# Tuning a minibinder against the SUV3 helicase domain

The target was the ATP-dependent RNA helicase SUV3 DEXQ-box helicase domain-containing protein, from Bilateria.

Target sequence: MNSESGVYCGPLKLLASEVFYKTNAAGTKCDLVTGEERRFADPEGKPANHVACTVEMTNLTTVYEVAIIDEIQMMRDPQRGWAWTRALLGLQAKEIHLCGEKSTVRLVEDLMVTTGDQVEIREYKRLTKLNYQDRALGNKHLLLLINL

Starting binder, the initial template: MKKERKKMRELKEKLKKNPDEVTKKDIEELAKEYVKQFKKDYGMVDNEKTNKIFVFNLEKQKKYFQKIKEENLQ

In silico complex, binder last:
């Protein structure tokens, strides 16, 4: 009933596939959802509590415990950037972790003003952990993981 | 984003304090102005899909503030 749930939203099928395989190998059932295919951890096709997907395929109706949006600087991409904006503003999660370039920090901070979420940024080499603060607007906890 | 237009600031404040007075047209106007400003300031992509994402988010905020207002009155 109180199962942990999570979603990884990445820029490439290969990266989502890597998360899918590694998560399942670690003993946590995880599904794969990309524009071209859907793979289930359960051989009978029951949806798993964890999903690895390409950003365009992000499920906005499910409430997750943790969400990761990879390569957040892609919000500037002329063709695909809308999908990162959609994921960031639309995901329902208790914690949202953003990974990407330091150049995106100001954009994210200003976007979160429009939603009322507060962002706390901590810079770590490679595996940056971000502290978060609860915000009155939606009780969302937004964590930024900046990879230089 | 420190230099928001006065109209945008007034709409944001109205959304928070008097959400029932914020119309769908007000939300659509605010979304368009946000998208224009983020494109100008940060190079965020500006298209119809992005605009709809902002509209959806602002509608969620309106519902949130309506809920908070009701809770505070009880």

Every structure and binding effect described here was computed, and none was measured.

## 1. Gly43Gln/Thr50Phe

We began with the binder's loop residue Gly43, which grazed the target's Arg76, and Thr50 in helix 3, which just reached the target's Trp82. Gly43Gln/Thr50Phe was predicted to impair binding, and we kept the template. The variant could not be placed reliably. Perhaps the loop needed glycine's flexibility, or phenylalanine lacked room, but the pair left that open.

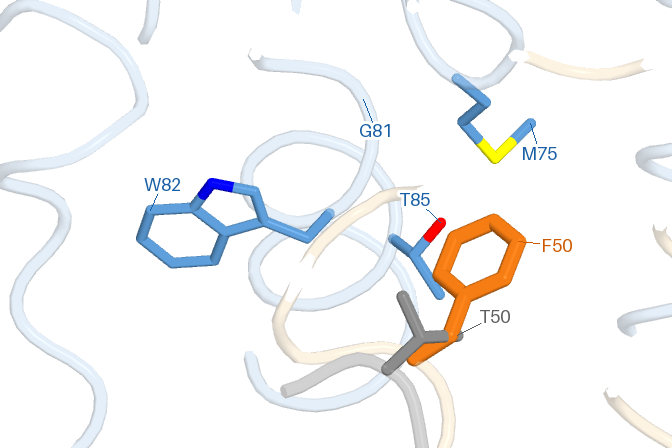
Thr50Phe, overlaid on the template's pose, with the old side chain gray, the new one orange and the target's Met75, Gly81, Trp82 and Thr85 blue. These views use one predicted model apiece and draw its polar contacts as dashes; the text goes by what most predictions agree on, which may be fewer bonds.

## 2. Tyr64Met

Tyr64, further along the binder's helix 3, had no lasting contact with the target. With Tyr64Met, predicted affinity decreased sharply, so the template stayed. No dependable pose emerged, and the contacts offered no explanation, although the ring may have supported the binder's own fold.

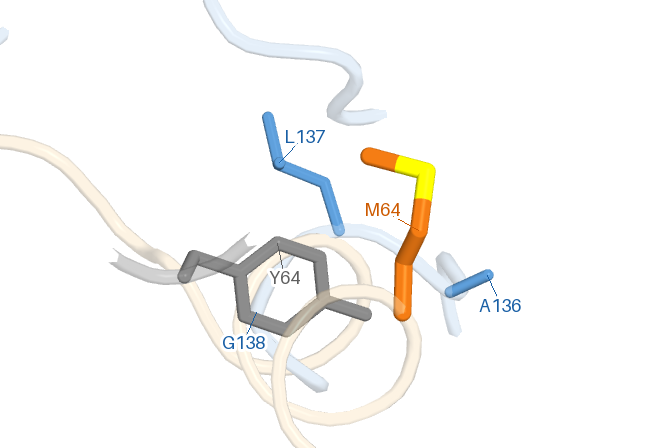
Tyr64Met, overlaid on the template's pose, near the target's Ala136, Leu137 and Gly138.

## 3. Lys60Gly/Gln61Ile

In the same helix, Lys60 lay near a like charge, the target's Lys140, while Gln61 hydrogen-bonded to the target's Thr114 backbone and leaned on Thr115. Lys60Gly/Gln61Ile was predicted to be very harmful and was dropped. Its placement was uncertain. Any relief of repulsion was probably outweighed, since glycine weakens helices and isoleucine's side chain cannot form hydrogen bonds.

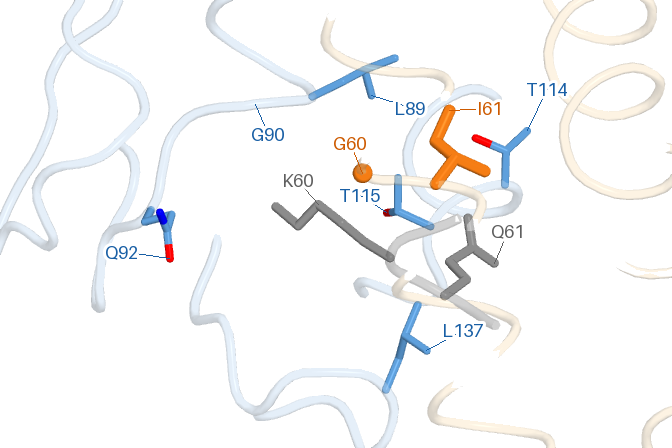
Lys60Gly/Gln61Ile, overlaid on the template's pose, with target residues including Leu89, Gln92, Thr114 and Thr115.

## 4. Met44Leu/Phe65Tyr

The binder's loop residue Met44 brushed the target's Met75 and Thr85, and Phe65 in helix 3 made no steady contact. With Met44Leu/Phe65Tyr the modelled interface improved, giving us a new template. Leu44 settled against the target's Met75, Tyr65 stayed off the interface, and the binder's Asn57 lost its hydrogen bond to the target's Leu89 backbone. The less flexible leucine may have fitted more snugly, though neither mutation was tested alone.

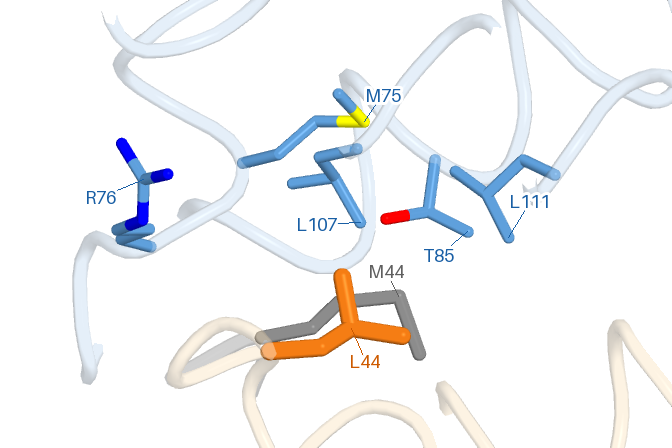
Met44Leu among the target's Met75, Arg76, Thr85, Leu107 and Leu111.

## 5. Ile53Leu

Ile53, in the binder's helix 3, rested against the target's Trp82, Thr85, Arg86 and Leu89. Ile53Leu was predicted to impair binding severely, and we set it aside. Leucine retained Thr85 and Arg86 but left Trp82 and Leu89, while the binder's Asn57 reached the target's Thr115. Since these side chains are isomers, shape seemed to matter: leucine branches farther from the backbone and may have sat awkwardly.

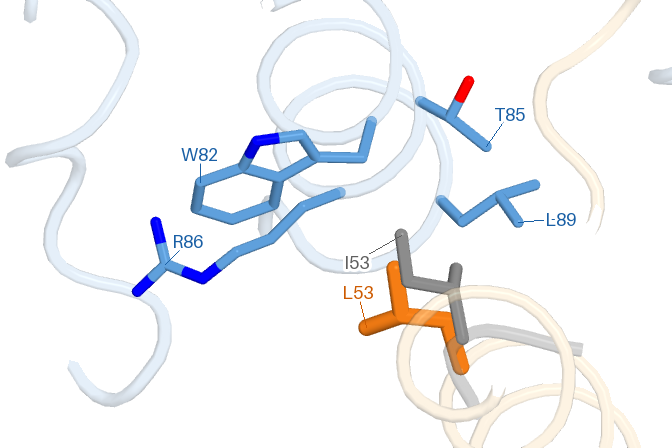
Ile53Leu facing the target's Trp82, Thr85, Arg86 and Leu89.

## 6. Phe56Asp

Phe56, also in helix 3, had no persistent partner on the target. Predicted affinity increased with Phe56Asp, and this variant became the template. Aspartate made no steady contact either, so the interface did not explain the gain. Trading a possibly exposed ring for a charge may simply have suited the binder's surface.

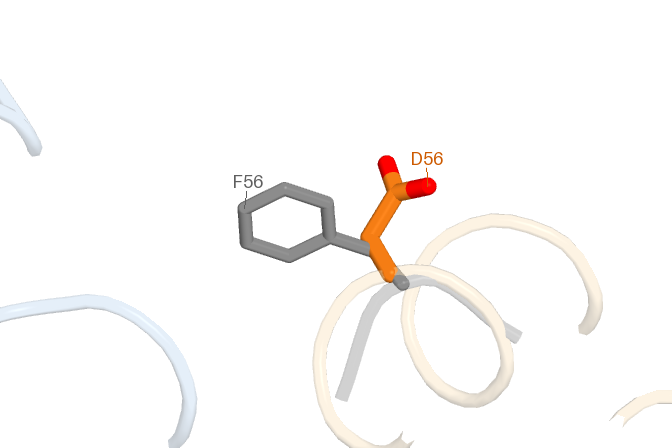
Phe56Asp, with no target residue close enough to be drawn.

## 7. Tyr34Ile

In the binder's helix 2, Tyr34 lay against the target's Thr114. Tyr34Ile was predicted to be harmless but no better, so we retained tyrosine. Isoleucine still touched Thr114. The binder's Lys12, Val45 and Phe54 gained contacts with the target's Thr114, Gly81 and Thr85, respectively, while Phe38 lost the target's Leu107. Apparently a nonpolar contact sufficed here, with or without a ring.

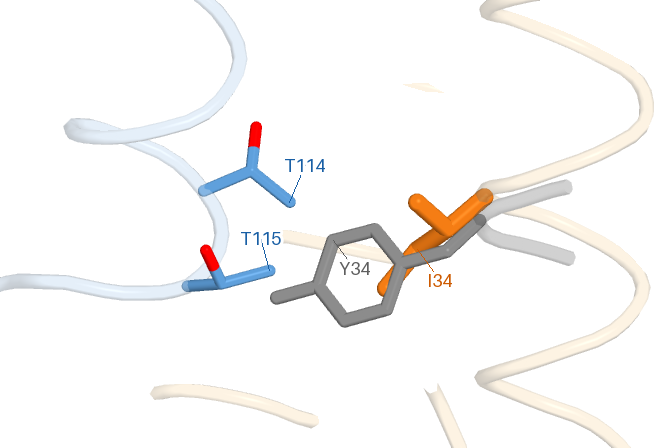
Tyr34Ile beside the target's Thr114 and Thr115.

## 8. Phe38His

One turn along, the binder's Phe38 covered a largely nonpolar patch formed by the target's Leu107, Asp110, Leu111 and Thr114. The modelled interface deteriorated badly with Phe38His, which we discarded. No trustworthy binding arrangement was found. Histidine keeps a ring, but its polar nitrogens were probably costly to bury against leucines.

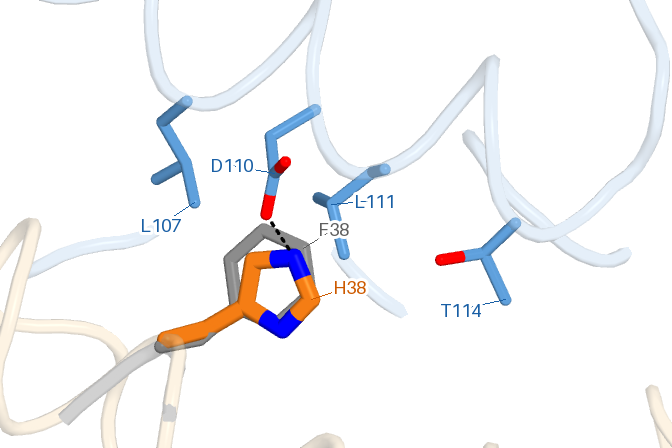
Phe38His with the target's Leu107, Asp110, Leu111 and Thr114.

## 9. Phe38Ile

Phe38Ile put an aliphatic side chain over that same patch. Predicted affinity decreased steeply, and the template stood. Isoleucine touched only the target's Asp110 and Leu111, and the binder shifted. Its Arg5 formed a salt bridge with Asp110, and Met8 and Lys12 reached the target's Val113, but Ile53 lost the target's Trp82 and Thr85. Hydrophobicity alone seemed insufficient, perhaps because branching next to the backbone fitted poorly.

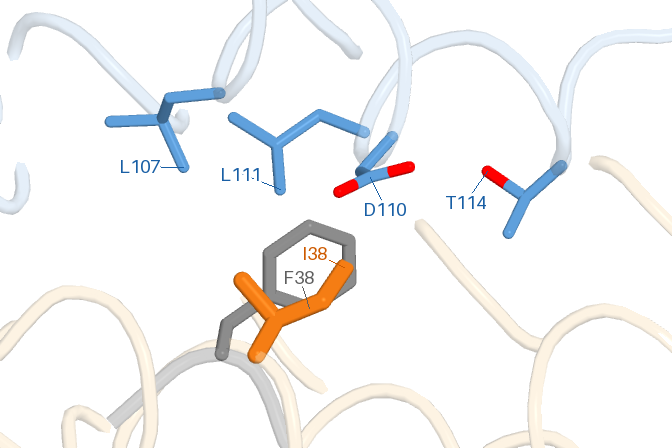
Phe38Ile beside the target's Leu107, Asp110, Leu111 and Thr114.

## 10. Ile53Tyr

We returned to the binder's Ile53 and its contacts with the target's Trp82, Thr85, Arg86 and Leu89. Ile53Tyr was predicted to be strongly harmful and went no further. Tyrosine reached only Trp82 and Arg86. The binder's Lys60 gained a hydrogen bond to the target's Gly90 backbone, but Lys49 left Trp82 and Gln61 lost a bond to the target's Thr115 backbone. The ring was probably too bulky for helix 3 to seat properly.

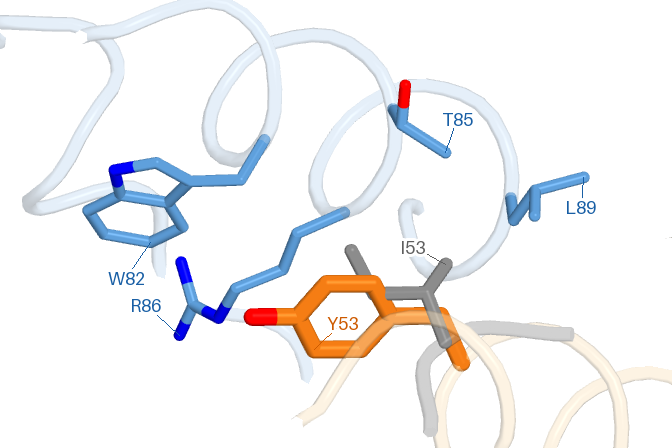
Ile53Tyr opposite the target's Trp82, Thr85, Arg86 and Leu89.

## 11. Leu15Ile/Ile53Ala

Leu15Ile/Ile53Ala shortened that same side chain across from the target's Trp82, Thr85, Arg86 and Leu89, and changed a helix 1 residue without steady target contact. The pair was predicted to improve binding, and we adopted it. Ile15 remained off the interface, and Ala53 touched just Thr85 and Arg86.

Leucine had kept those same partners, so losing Trp82 and Leu89 could hardly explain its result alone. More likely space was tight, and a small, helix-friendly alanine fitted easily. Still, Ile15 may have contributed.

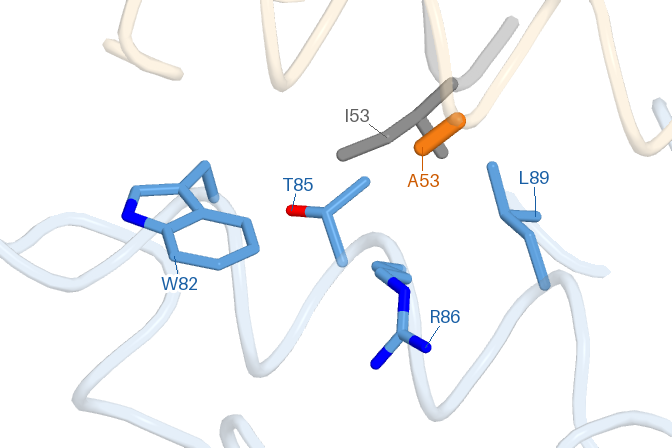
Ile53Ala facing the target's Trp82, Thr85, Arg86 and Leu89.

## 12. Phe38Ser

In this template, the binder's Phe38 still spanned the target's Leu107, Asp110, Leu111 and Thr114. Phe38Ser caused a large decrease in predicted affinity and was rejected. Serine only skimmed Leu111. The binder's Tyr34 and Phe54 picked up the target's Thr115, but Gln61 lost Thr114 and Thr115, and Tyr42 lost the target's Arg106. A small polar group presumably left the nonpolar patch uncovered.

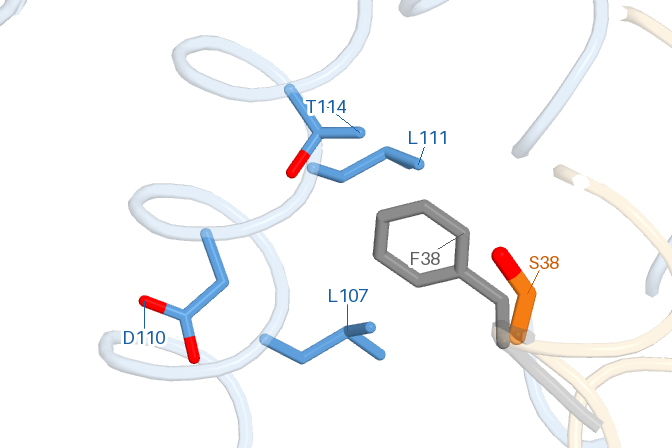
Phe38Ser with the target's Leu107, Asp110, Leu111 and Thr114.

## 13. Tyr42Asn/Val45Lys

The binder's Tyr42, in helix 2, lay across the target's Arg106, Leu107 and Asp110, hydrogen-bonding to Asp110 and, through the backbone, to Arg76. The binder's loop residue Val45 touched the target's Pro78. Tyr42Asn/Val45Lys was predicted to impair binding greatly, leaving the template in place. No convincing pose was obtained. Asparagine lacks tyrosine's reach and broad face, a plausible cause, but the added lysine could also have been responsible.

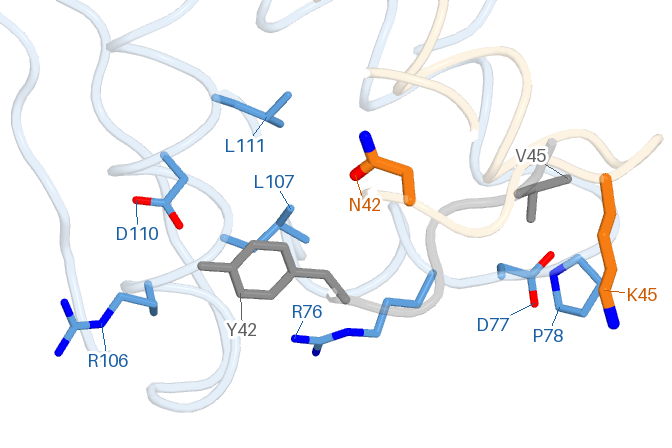
Tyr42Asn/Val45Lys, overlaid on the template's pose, with target residues including Arg76, Pro78, Arg106, Leu107 and Asp110.

## 14. Lys16Leu

Lys16, in the binder's helix 1, had no stable contact with the target. Lys16Leu left predicted affinity essentially unchanged, and we kept lysine. Leucine found no partner either, although the binder's Val45 gained contact with the target's Gly81. The position seemed too peripheral in this template for its charge to matter.

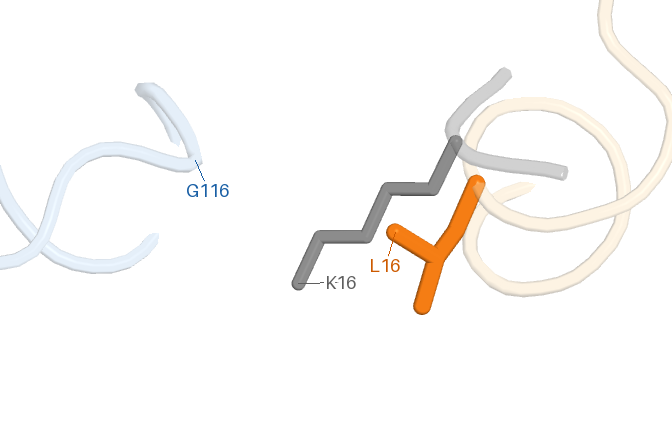
Lys16Leu near the target's Gly116.

## 15. Asn18His/Val45Ala

Both positions lay in binder loops, Asn18 without steady target contact and Val45 against the target's Pro78. Asn18His/Val45Ala was predicted to be helpful and became the template. His18 stayed clear of the target. Ala45 nestled against the target's Gly81 and formed a backbone-to-backbone hydrogen bond with Met75, as valine had in the starting design. A smaller side chain may have eased that close approach, though its effect was not isolated.

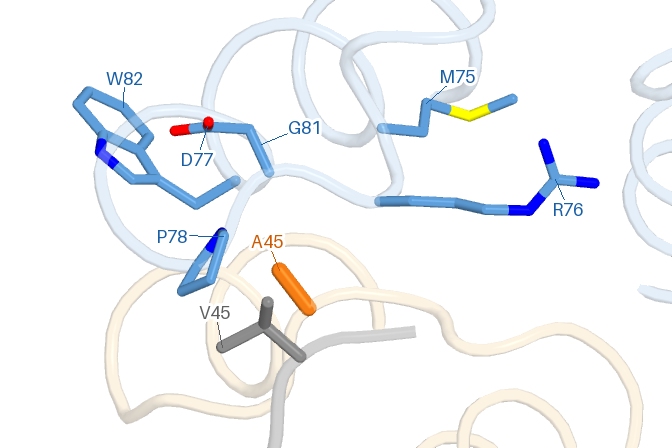
Val45Ala beside the target's Met75, Pro78, Gly81 and Trp82.

## 16. Asn47Ser/Phe54Arg

The binder's loop residue Asn47 lightly touched the target's Pro78 and Trp82, while Phe54 in helix 3 pressed against the target's Leu89 and Leu111. With Asn47Ser/Phe54Arg the modelled interface deteriorated greatly, and we kept the template. The binder moved, and its Ala45 lost the target's Gly81. Ser47 grazed Trp82, and Arg54 held only Leu89. Placing a charge between leucines was the likelier problem, although serine could have shared the blame.

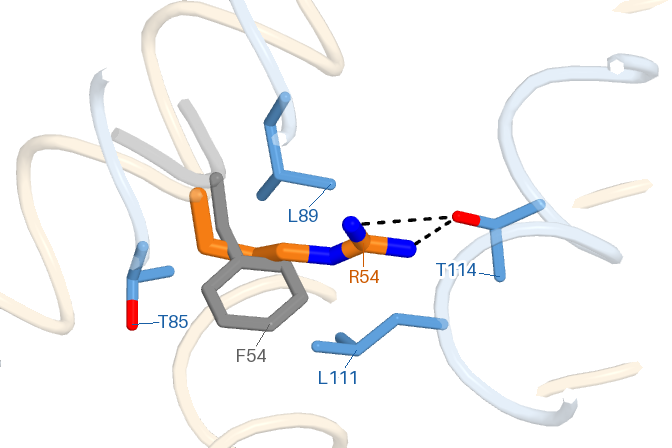
Phe54Arg among the target's Thr85, Leu89, Leu111 and Thr114.

## 17. Glu4Gln

Glu4, near the start of the binder's helix 1, made no sustained target contact. Glu4Gln was predicted to be neutral and was not carried forward. Glutamine also stayed away, while the binder's Asn57 gained the target's Leu89 and Leu44 lost the target's Leu107. This charge apparently mattered little.

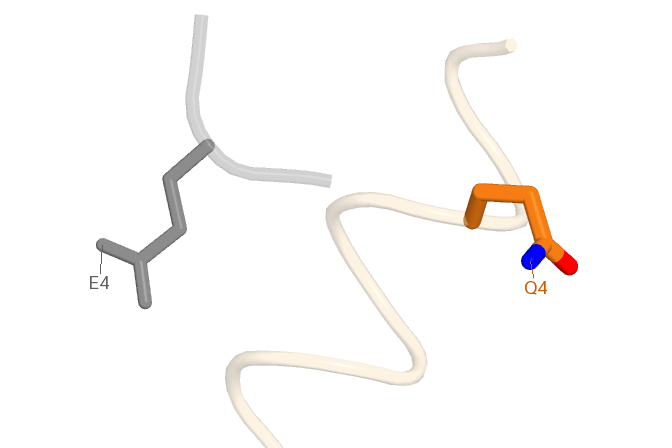
Glu4Gln, with the old binder overlaid on the new pose and no target residue near enough to draw.

## 18. Lys12Leu/Phe38Leu

The binder's Lys12, in helix 1, lacked a steady partner, whereas Phe38 still covered the target's Leu107, Asp110, Leu111 and Thr114. With Lys12Leu/Phe38Leu, predicted affinity increased, and we took this as the template. Leu38 kept only Leu107, but helix 1 engaged: Leu12 and Met8 met the target's Thr114, Arg9 touched the target's Val113, and Arg5 formed a salt bridge with Asp110.

Leucine is nonpolar, unlike histidine and serine, and branches farther out than isoleucine, so it may have suited position 38 while making room for helix 1. Alternatively, Leu12 may have compensated for a loss there.

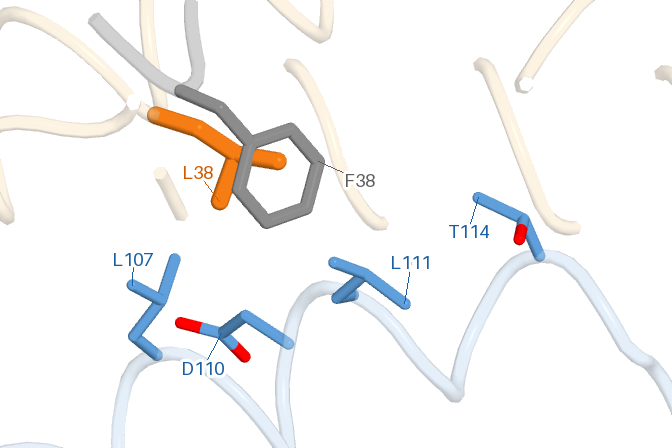
Phe38Leu beside the target's Leu107, Asp110, Leu111 and Thr114.

## What the predictions favored

That variant was the best design, with a confidently modelled interface and much stronger predicted binding than the start. It carried Lys12Leu/Leu15Ile/Asn18His/Phe38Leu/Met44Leu/Val45Ala/Ile53Ala/Phe56Asp/Phe65Tyr.

Final sequence: MKKERKKMRELLEKIKKHPDEVTKKDIEELAKEYVKQLKKDYGLADNEKTNKAFVDNLEKQKKYYQKIKEENLQ

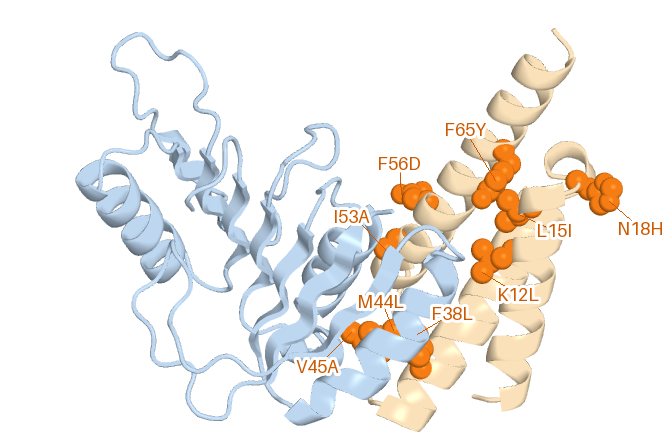
The whole final complex, with the target pale blue, the binder pale orange and side chains that differ from the start as orange spheres.

The predictions favored nonpolar cover for the target's Met75, Leu89, Leu107 and Leu111. On the binder, that meant leucine at 44, phenylalanine at 54, and phenylalanine at 38 or leucine there together with Leu12. Near the target's Gly81, Thr85 and Arg86, alanines at binder positions 45 and 53 were favored, though each arrived with another mutation.

Polar contacts framed this core. The binder's Tyr42 and Arg5 engaged the target's Asp110, Asn57 and Gln61 hydrogen-bonded to the target's Thr114, and Lys16 ended up paired with the target's Asp117, though it had been dispensable earlier. Thr114 also accepted nonpolar contact from binder positions 8, 12 and 34.

The predictions argued against histidine, serine or isoleucine at binder position 38, leucine or tyrosine at 53, and methionine at 64, despite its lack of steady contact. Paired mutations also cautioned against a charge at 54 and against replacing Tyr42 or Gln61. Overall, the modelled target preferred well-shaped nonpolar side chains over its leucines, small ones where the binder came close, and polar partners around the edge.